An exposed phenylalanine lies partway along a β-strand of the target, a ChsH2 C-terminal OB-fold domain-containing protein from an unclassified Variovorax. That strand offers a binder both backbone groups for hydrogen bonding and side chains to pack against. Every structure and binding outcome described here comes from prediction rather than experiment.

Target sequence: MTPHSSYTPEFLRFVAARSLRYACCSVCGRVLSFAQRLCSQHPRAALEWLPASGKARLHSFAVYRIAYGPALTPPYAVAVVELEEGPRLTSALTGPDSLHPRIGSALTARFEPSGRLVFSAGSDAAMLNPPSHSD

Starting binder, an 80-residue miniprotein: QSAEELFKRIEDAFEELSKRFDIKREDIVVAMYDEDKGQIMVAFKNGLYLVARKNNVYYRERGYAKPLRPPPRSLFYYLL

Backbone model:
Amino acid sequence: MTPHSSYTPEFLRFVAARSLRYACCSVCGRVLSFAQRLCSQHPRAALEWLPASGKARLHSFAVYRIAYGPALTPPYAVAVVELEEGPRLTSALTGPDSLHPRIGSALTARFEPSGRLVFSAGSDAAMLNPPSHSD
Amino acid sequence: QSAEELFKRIEDAFEELSKRFDIKREDIVVAMYDEDKGQIMVAFKNGLYLVARKNNVYYRERGYAKPLRPPPRSLFYYLL
Repeated sequence: MTPHSSYTPEFLRFVAARSLRYACCSVCGRVLSFAQRLCSQHPRAALEWLPASGKARLHSFAVYRIAYGPALTPPYAVAVVELEEGPRLTSALTGPDSLHPRIGSALTARFEPSGRLVFSAGSDAAMLNPPSHSD
Repeated sequence: QSAEELFKRIEDAFEELSKRFDIKREDIVVAMYDEDKGQIMVAFKNGLYLVARKNNVYYRERGYAKPLRPPPRSLFYYLL
């Protein structure tokens, strides 16, 4: 649909294979946005698609508690996240406190069983820690 | 400008307007932060909404308390 039309086909193929990757120029190493198909400084250079760590920070968000159509059932949160490697993604926020986002908070990517890429706080959802974690 | 400053402006405006417009925090139906615009928007069930930007905060009445329109398309364009 329209939301992923701006992302490159390569990125989308990796996501479909449950792999989060980002692109770098093979010549200068600059990290590209997910909408860029080539390095602006080296437009003929191949791109290297590297595994992302999955770590991100919350950049922008919207929380909806009222329905505006049939596509999404409130309550839900949508975010722009910034991967630690640099590029930004728009994604659903899931997990504890996802309806009360804090700008700059640490988020971790994961793939739901359905294959959907989502981001959640690294607290007791505990991508990196046992159930006790948090701080 | 930081998100904390924008949230502070929204909090101050809410405290002032809650006396005038009979709004409560429980009446919030949309809360939105857009980093690219440097903007926070909070909308209430009665159609009032607050906007905090770089150097100001303001409110708009929707004239007759209509529900807020669908989410901004910019966020929907990037859902996976």

In the starting model, the binder's first strand runs alongside the target's, with binder Val29, Ala31 and Tyr33 making backbone hydrogen bonds to target Arg65, Val63 and Phe61, the phenylalanine in question. The binder's first helix rests against target Phe61 and Ile103, the loop after its first strand reaches target His59, Ser60 and Arg88, and its C-terminal tail drapes over target Tyr64, Tyr68 and Leu72. Each variant introduces substitutions into the working design, the best binder up to that point, and is compared with it.

Glu61→Lys reverses a charge on the binder's fourth strand, where the glutamate has no lasting contact with the target. The substitution appears beneficial to predicted binding and enters the working design. The lysine makes no lasting contact either, while binder Pro67 gains target Ile66 and binder Leu68 stops packing against target Tyr68. An indirect electrostatic effect is possible, but the contacts do not explain the gain.

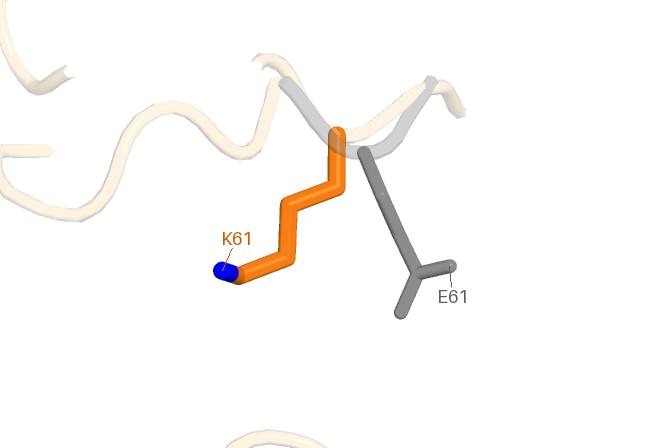
Glu61→Lys, with the old side chain in gray and the new in orange; target residues, blue in these close-ups, are too distant to appear here. Only one of the repeated predictions is pictured each time, with dashes for its possible hydrogen bonds; the discussion ignores those that don't recur across predictions.

Glu35→Arg alters a loop residue that lies against target His59 and hydrogen-bonds through its backbone to target Ser60. Following this substitution, predicted binding is enhanced, and it is retained. Arginine keeps both interactions. Binder Phe76 gains target Phe61, Ala62 and Val78, while the first helix loses packing against target Phe61 and Ile103. Removing a negative charge may help, although the rearrangement leaves the cause uncertain.

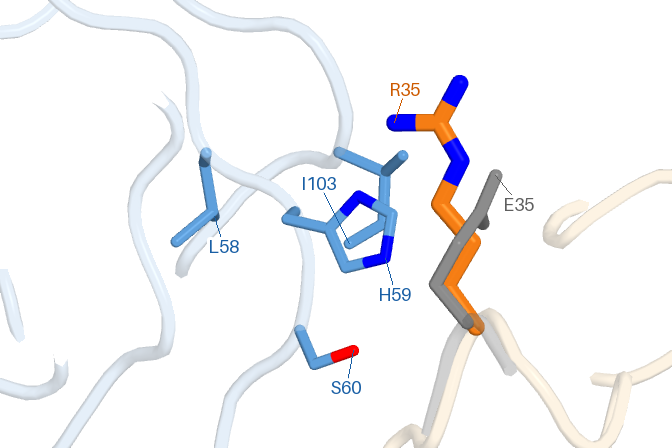
Glu35→Arg beside target Leu58, His59, Ser60 and Ile103.

Asp36→Leu replaces a loop residue that forms a salt bridge with target Arg88 and a hydrogen bond with target His59. The variant is predicted to perform far worse than the working design and is discarded. No reliable bound arrangement emerges. Leucine is similar in size to aspartate but has neither charge nor side-chain hydrogen-bond acceptors, so it probably removes a polar anchor.

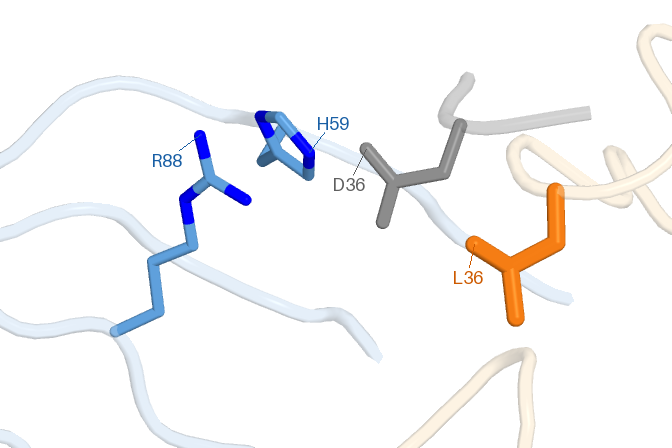
Asp36→Leu with target His59 and Arg88.

Leu80→Gln makes the binder's terminal residue polar, where the leucine sits against target Leu72. Once it is introduced, the binder is expected to be neither tighter nor weaker, so leucine stays. Glutamine finds no regular partner, and the binder shifts, regaining target Ile103 through Ala3 while its Phe76 leaves target Phe61 and Ala62. The terminal hydrophobic contact seems dispensable.

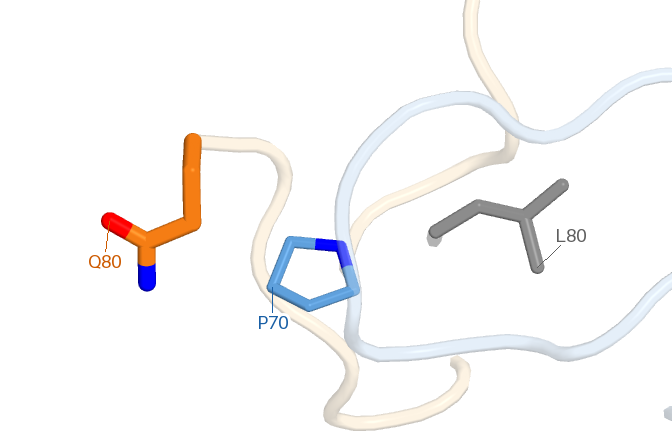
Leu80→Gln near target Pro70, with the old binder superimposed on the new pose.

Leu79→Phe enlarges a tail residue that now only grazes target Thr90. It appears inconsequential for predicted binding and is not adopted. The ring settles against target Leu72, Val78, Ser91 and Ala92, while binder Phe76 loses target Ala79. Extra packing by a presumably flexible tail may do little more than pay for holding that tail still.

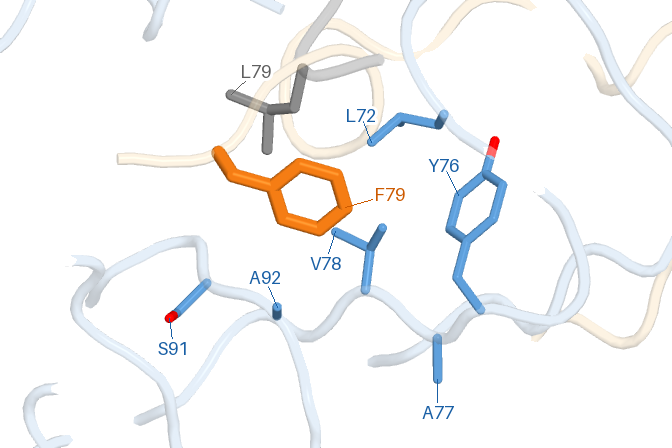
Leu79→Phe among target Leu72, Val78, Ser91 and Ala92, with the old binder superimposed on the new pose.

Ala31→Thr + Tyr77→Pro changes a strand residue whose backbone pairs with target Val63 and a tail residue with no persistent target contact. Following the pair, modelled binding is enhanced, and both join the working design. Thr31 keeps the backbone bond, and Pro77 also lacks a partner. The binder shifts, restoring the contact of its Ala3 with target Ile103 and releasing its Phe76 from target Phe61, Ala62 and Val78. Threonine favors β-structure and proline restricts a loop, so either could help preorganize the binder, but their contributions cannot be separated.

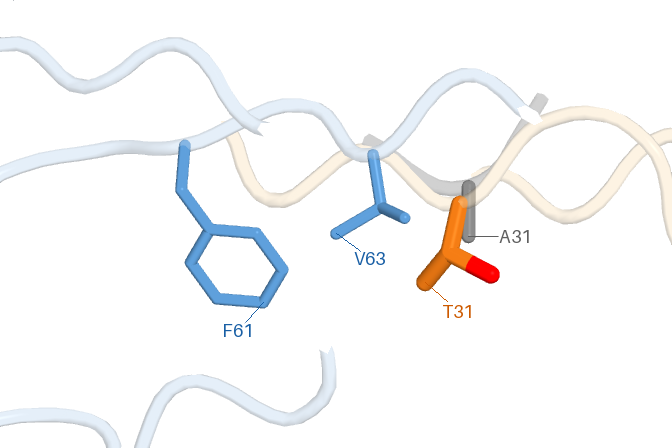
Ala31→Thr beside target Phe61 and Val63.

Met32→Ile places a β-branched side chain in the pairing strand, where methionine contacts target Ala62. In the prediction, this variant performs on par with the working design, which keeps methionine. Isoleucine covers the same alanine, and binder Phe7 returns to target Phe61. Either hydrophobic shape evidently suffices.

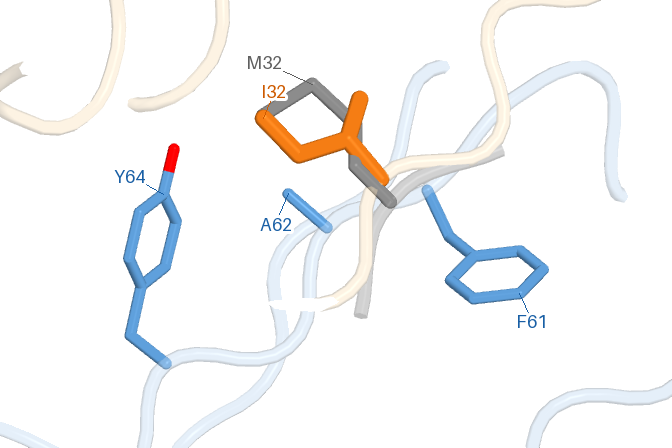
Met32→Ile with target Phe61, Ala62 and Tyr64.

Pro72→Gln + Leu80→Gln replaces a tail proline that has no regular partner and the terminal leucine, which now lies against target Tyr7. With both introduced, predicted binding becomes neither tighter nor weaker, and neither is kept. The binder repositions, Gln72 meets target Tyr64, and Gln80 has no lasting contact. The changes could offset each other, though glutamine at position 80 was also neutral on its own earlier.

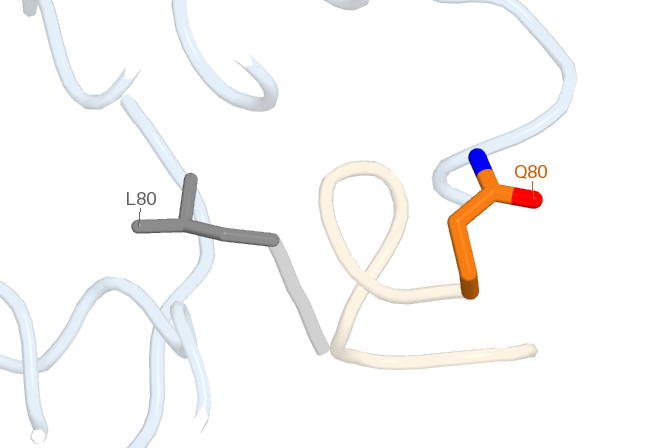
Leu80→Gln, with the old binder superimposed on the new pose and no target residue near enough to be drawn.

Ala3→Gly removes the methyl group with which the binder's first helix touches target Ile103. It appears detrimental to predicted binding, and alanine remains. Glycine scarcely reaches the isoleucine, although binder Pro67 picks up target Tyr68. The loss of a small hydrophobic contact and glycine's poor helix propensity are both plausible causes.

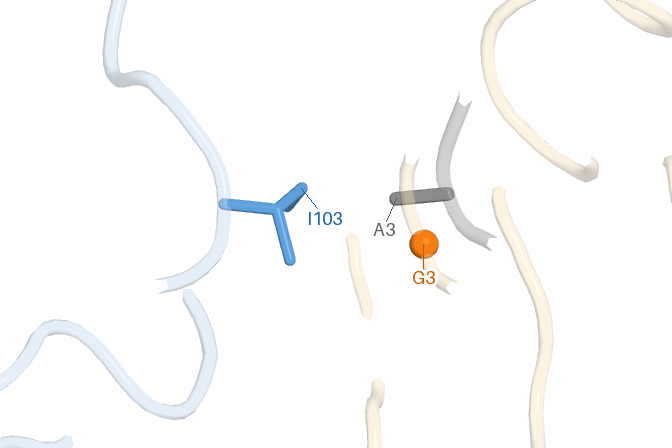
Ala3→Gly opposite target Ile103.

Arg35→Asn shortens a residue that now hydrogen-bonds to the backbone of target Leu58, besides contacting target His59 and Ser60. Following the substitution, computed binding is essentially unaltered, so arginine stays. Asparagine preserves the His59 and Ser60 contacts and bonds to the backbone of His59 instead of Leu58, while binder Ala3 loses target Ile103. A positive charge thus seems unnecessary. Both arginine and asparagine can donate side-chain hydrogen bonds to backbone carbonyls, which the original glutamate cannot.

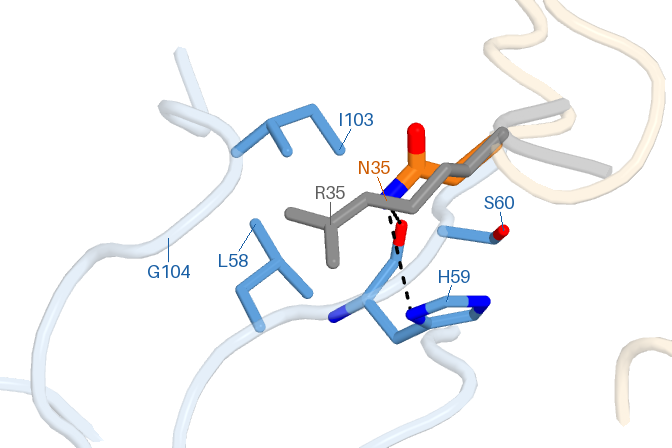
Arg35→Asn with target Leu58, His59, Ser60, Ile103 and Gly104.

Ile28→Asn makes the residue just before the pairing strand polar, where isoleucine only brushes target Arg65. The variant performs far worse than the working design in the prediction and is set aside. The model finds no dependable way to dock it. So slight a contact cannot readily explain this; more likely, isoleucine supports the binder's own core and holds the strand in place.

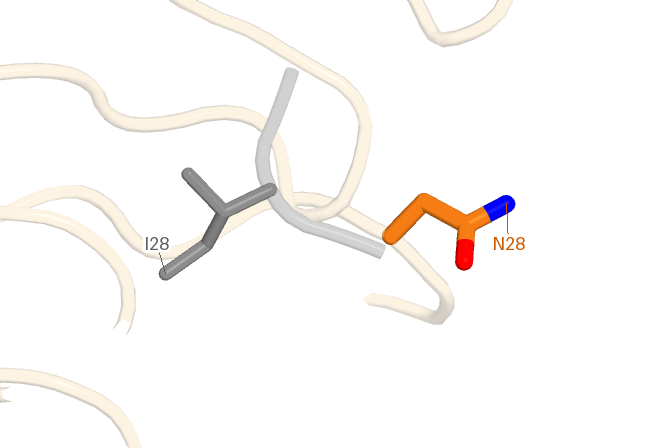
Ile28→Asn, with the variant superimposed on the earlier design's pose and no target residue near enough to be drawn.

Leu80→Ile exchanges the terminal leucine, which touches target Tyr7, for its isomer. Once it is introduced, the binder is predicted to be no tighter and no weaker, and the working design stands. Isoleucine only skims target Met1 and Arg116. As with glutamine, giving up the leucine's contact seems to cost little.

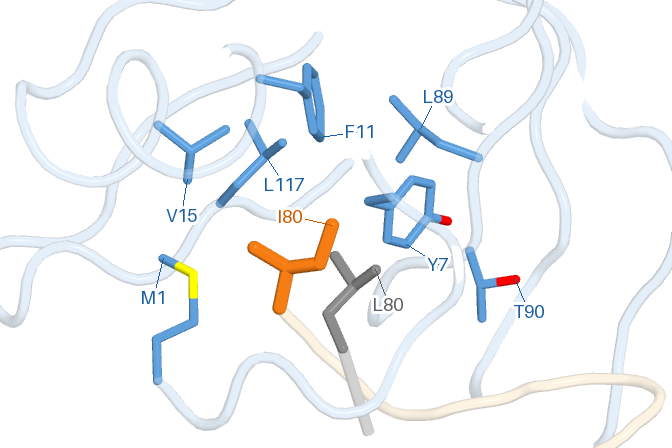
Leu80→Ile with nearby target residues including Met1, Tyr7, Phe11 and Thr90.

Val29→Tyr enlarges a strand residue that pairs through its backbone with target Arg65 and packs against target Ile66. It appears detrimental to modelled binding and is rejected. Tyrosine keeps both interactions and adds packing against Arg65, so the contacts alone do not account for the decline. A compact, β-branched side chain may fit this end of the strand better.

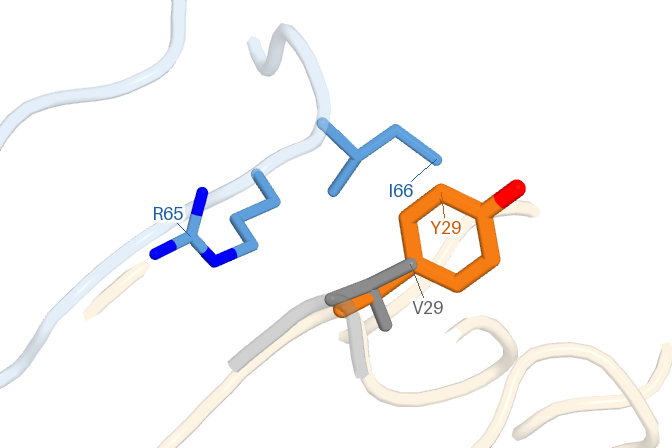
Val29→Tyr beside target Arg65 and Ile66.

Leu75→Phe introduces a ring at a tail position that currently has no stable target contact. Following it, predicted binding is about the same, and leucine is kept. Phenylalanine reaches target Val78 and Thr90, and binder Phe7, Pro71 and Phe76 also gain contacts. As at position 79, more aromatic packing by the tail brings no evident return.

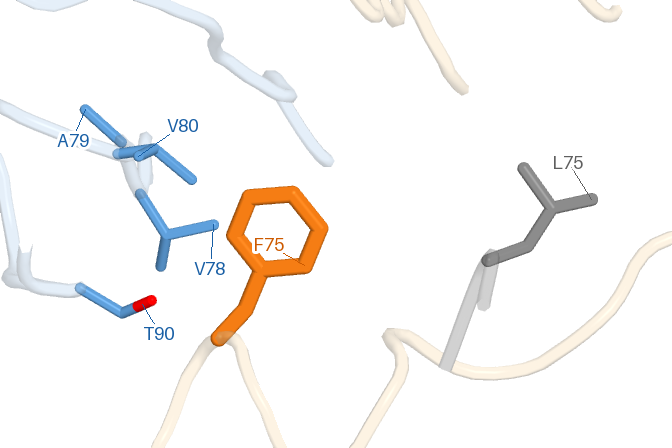
Leu75→Phe near target Val78, Ala79, Val80 and Thr90, with the old binder superimposed on the new pose.

Tyr78→Met replaces a tail ring that lies against Met1 and Pro3 at the target's N-terminus. The variant is expected to perform on par with the working design and is not carried forward. Methionine instead meets target Tyr7 and Phe11, and binder Pro71 gains target Tyr68. The position seems to have no strongly preferred partner.

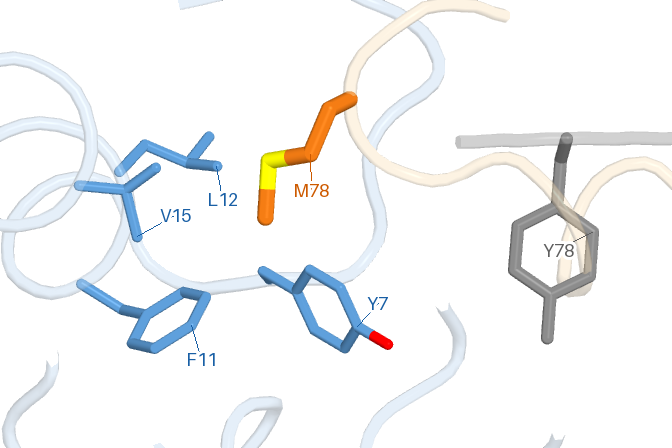
Tyr78→Met with target Tyr7, Phe11, Leu12 and Val15, the old binder superimposed on the new pose.

Pro77→Glu removes the proline introduced earlier, which makes no sustained target contact. With glutamate in place, the modelled binder becomes neither tighter nor weaker, so proline remains. The binder shifts, Glu77 lightly touches target Ser5 and Ser6, and binder Arg35 gains a hydrogen bond to target His59. Proline's rigidity therefore seems unnecessary, although the earlier gain could still reflect Thr31, the removal of Tyr77, or both.

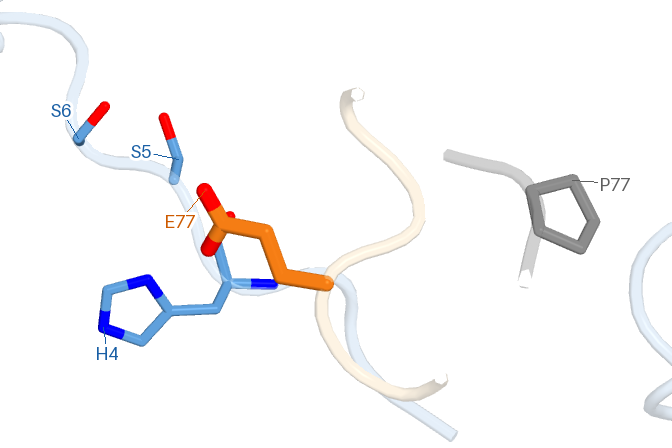
Pro77→Glu near target His4, Ser5 and Ser6, with the old binder superimposed on the new pose.

Phe7→Leu + Asp34→Tyr alters a helix residue in light contact with target Phe61 and a strand residue in light contact with target Ser60. The combination appears strongly detrimental to predicted binding and is dropped. Leu7 loses touch with the target, Tyr34 still only grazes Ser60, and the binder moves, its Met32 and Tyr78 gaining target Tyr64 and Tyr7. Leucine might underfill the space between helix and strand, or tyrosine might disturb the loop carrying Asp36; neither is tested alone.

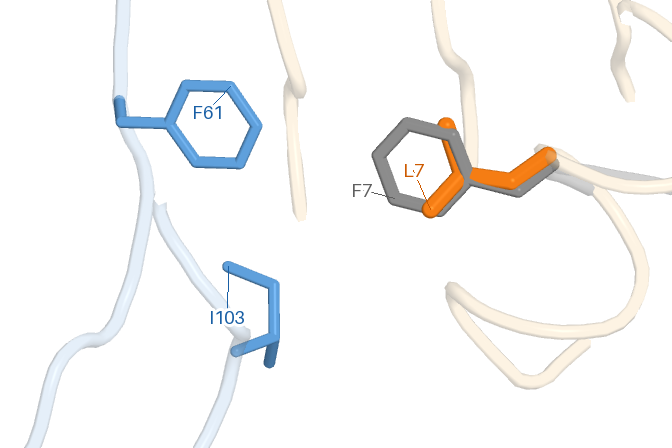
Phe7→Leu opposite target Phe61 and Ile103.

Tyr78→Asp puts a charge in place of the ring that contacts target Met1 and Pro3. Following the substitution, computed binding is effectively unaltered, and tyrosine stays. Aspartate has no regular partner, while binder Phe7 and Pro71 gain target Phe61 and Tyr68. Tolerance of both methionine and aspartate suggests that this side chain contributes little.

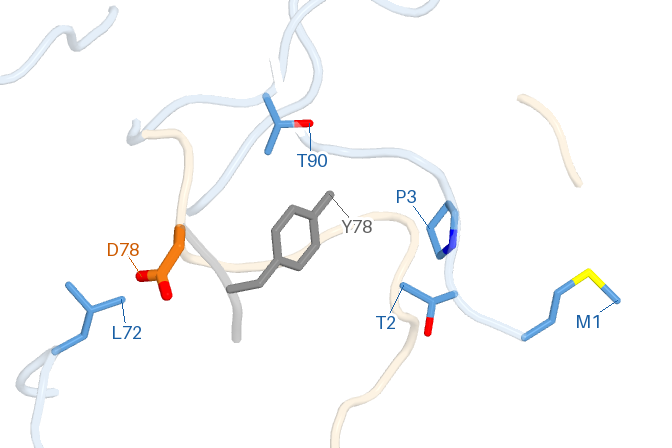
Tyr78→Asp with target Met1, Thr2, Pro3, Leu72 and Thr90.

Tyr33→Asp + Phe76→Leu changes a strand residue that pairs with target Phe61 and covers both it and target Ile103, along with a tail residue that just brushes target Tyr64. The variant is predicted to perform far worse than the working design and is not retained. Asp33 keeps the backbone bond and the same neighbors, Leu76 has no lasting contact, and the binder shifts, gaining tail contacts but parting its Ala3 from target Ile103. A carboxylate against a hydrophobic patch is the likelier culprit, given the tail's tolerance elsewhere, but the paired substitution cannot establish this.

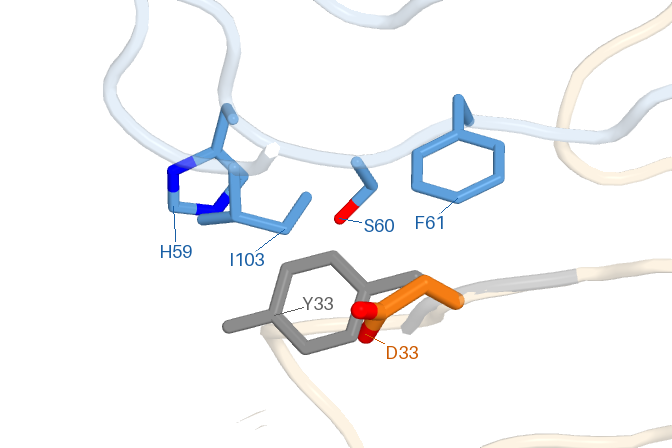
Tyr33→Asp with target His59, Ser60, Phe61 and Ile103.

The best design overall carries Ala31→Thr + Glu35→Arg + Glu61→Lys + Tyr77→Pro. It is predicted to bind far better than the starting binder, and its interface is modelled with confidence.

Final sequence: QSAEELFKRIEDAFEELSKRFDIKREDIVVTMYDRDKGQIMVAFKNGLYLVARKNNVYYRKRGYAKPLRPPPRSLFPYLL

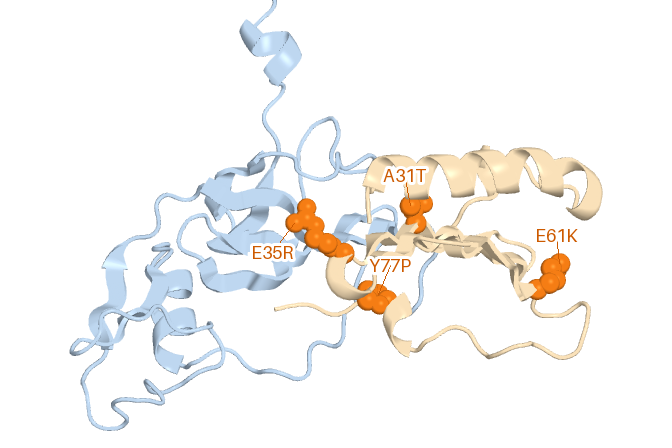
The final complex, with the target in pale blue, the binder in pale orange and the side chains that differ from the start as orange spheres.

Against this target, the predictions favor a binder built around strand pairing, with the backbones of binder positions 29, 31 and 33 bonded to target Arg65, Val63 and Phe61. Along that strand they prefer valine to tyrosine at 29, accommodate threonine at 31, and accept methionine or isoleucine at 32. Binder Val30 lies against target Tyr64, though it was never varied. The hydrophobic patch of target Phe61 and Ile103 is met by binder Tyr33 and Ala3, and the models suggest keeping both. At the polar end of the site, they favor aspartate at binder position 36, facing target Arg88 and His59, and a hydrogen-bond donor such as arginine or asparagine at 35. Lysine is preferred to glutamate at binder position 61, for reasons the contacts leave open.

The predictions disfavor leucine in place of Asp36, glycine at 3, and asparagine at 28, where a hydrophobic side chain probably supports the fold. They also warn against Phe7→Leu + Asp34→Tyr and Tyr33→Asp + Phe76→Leu, without assigning blame within either pair. The tail accepts varied side chains, and extra packing there yields no predicted gain. What the models favor is a well-supported pairing strand, with nonpolar cover over target Phe61 and Ile103 and a carboxylate facing target Arg88.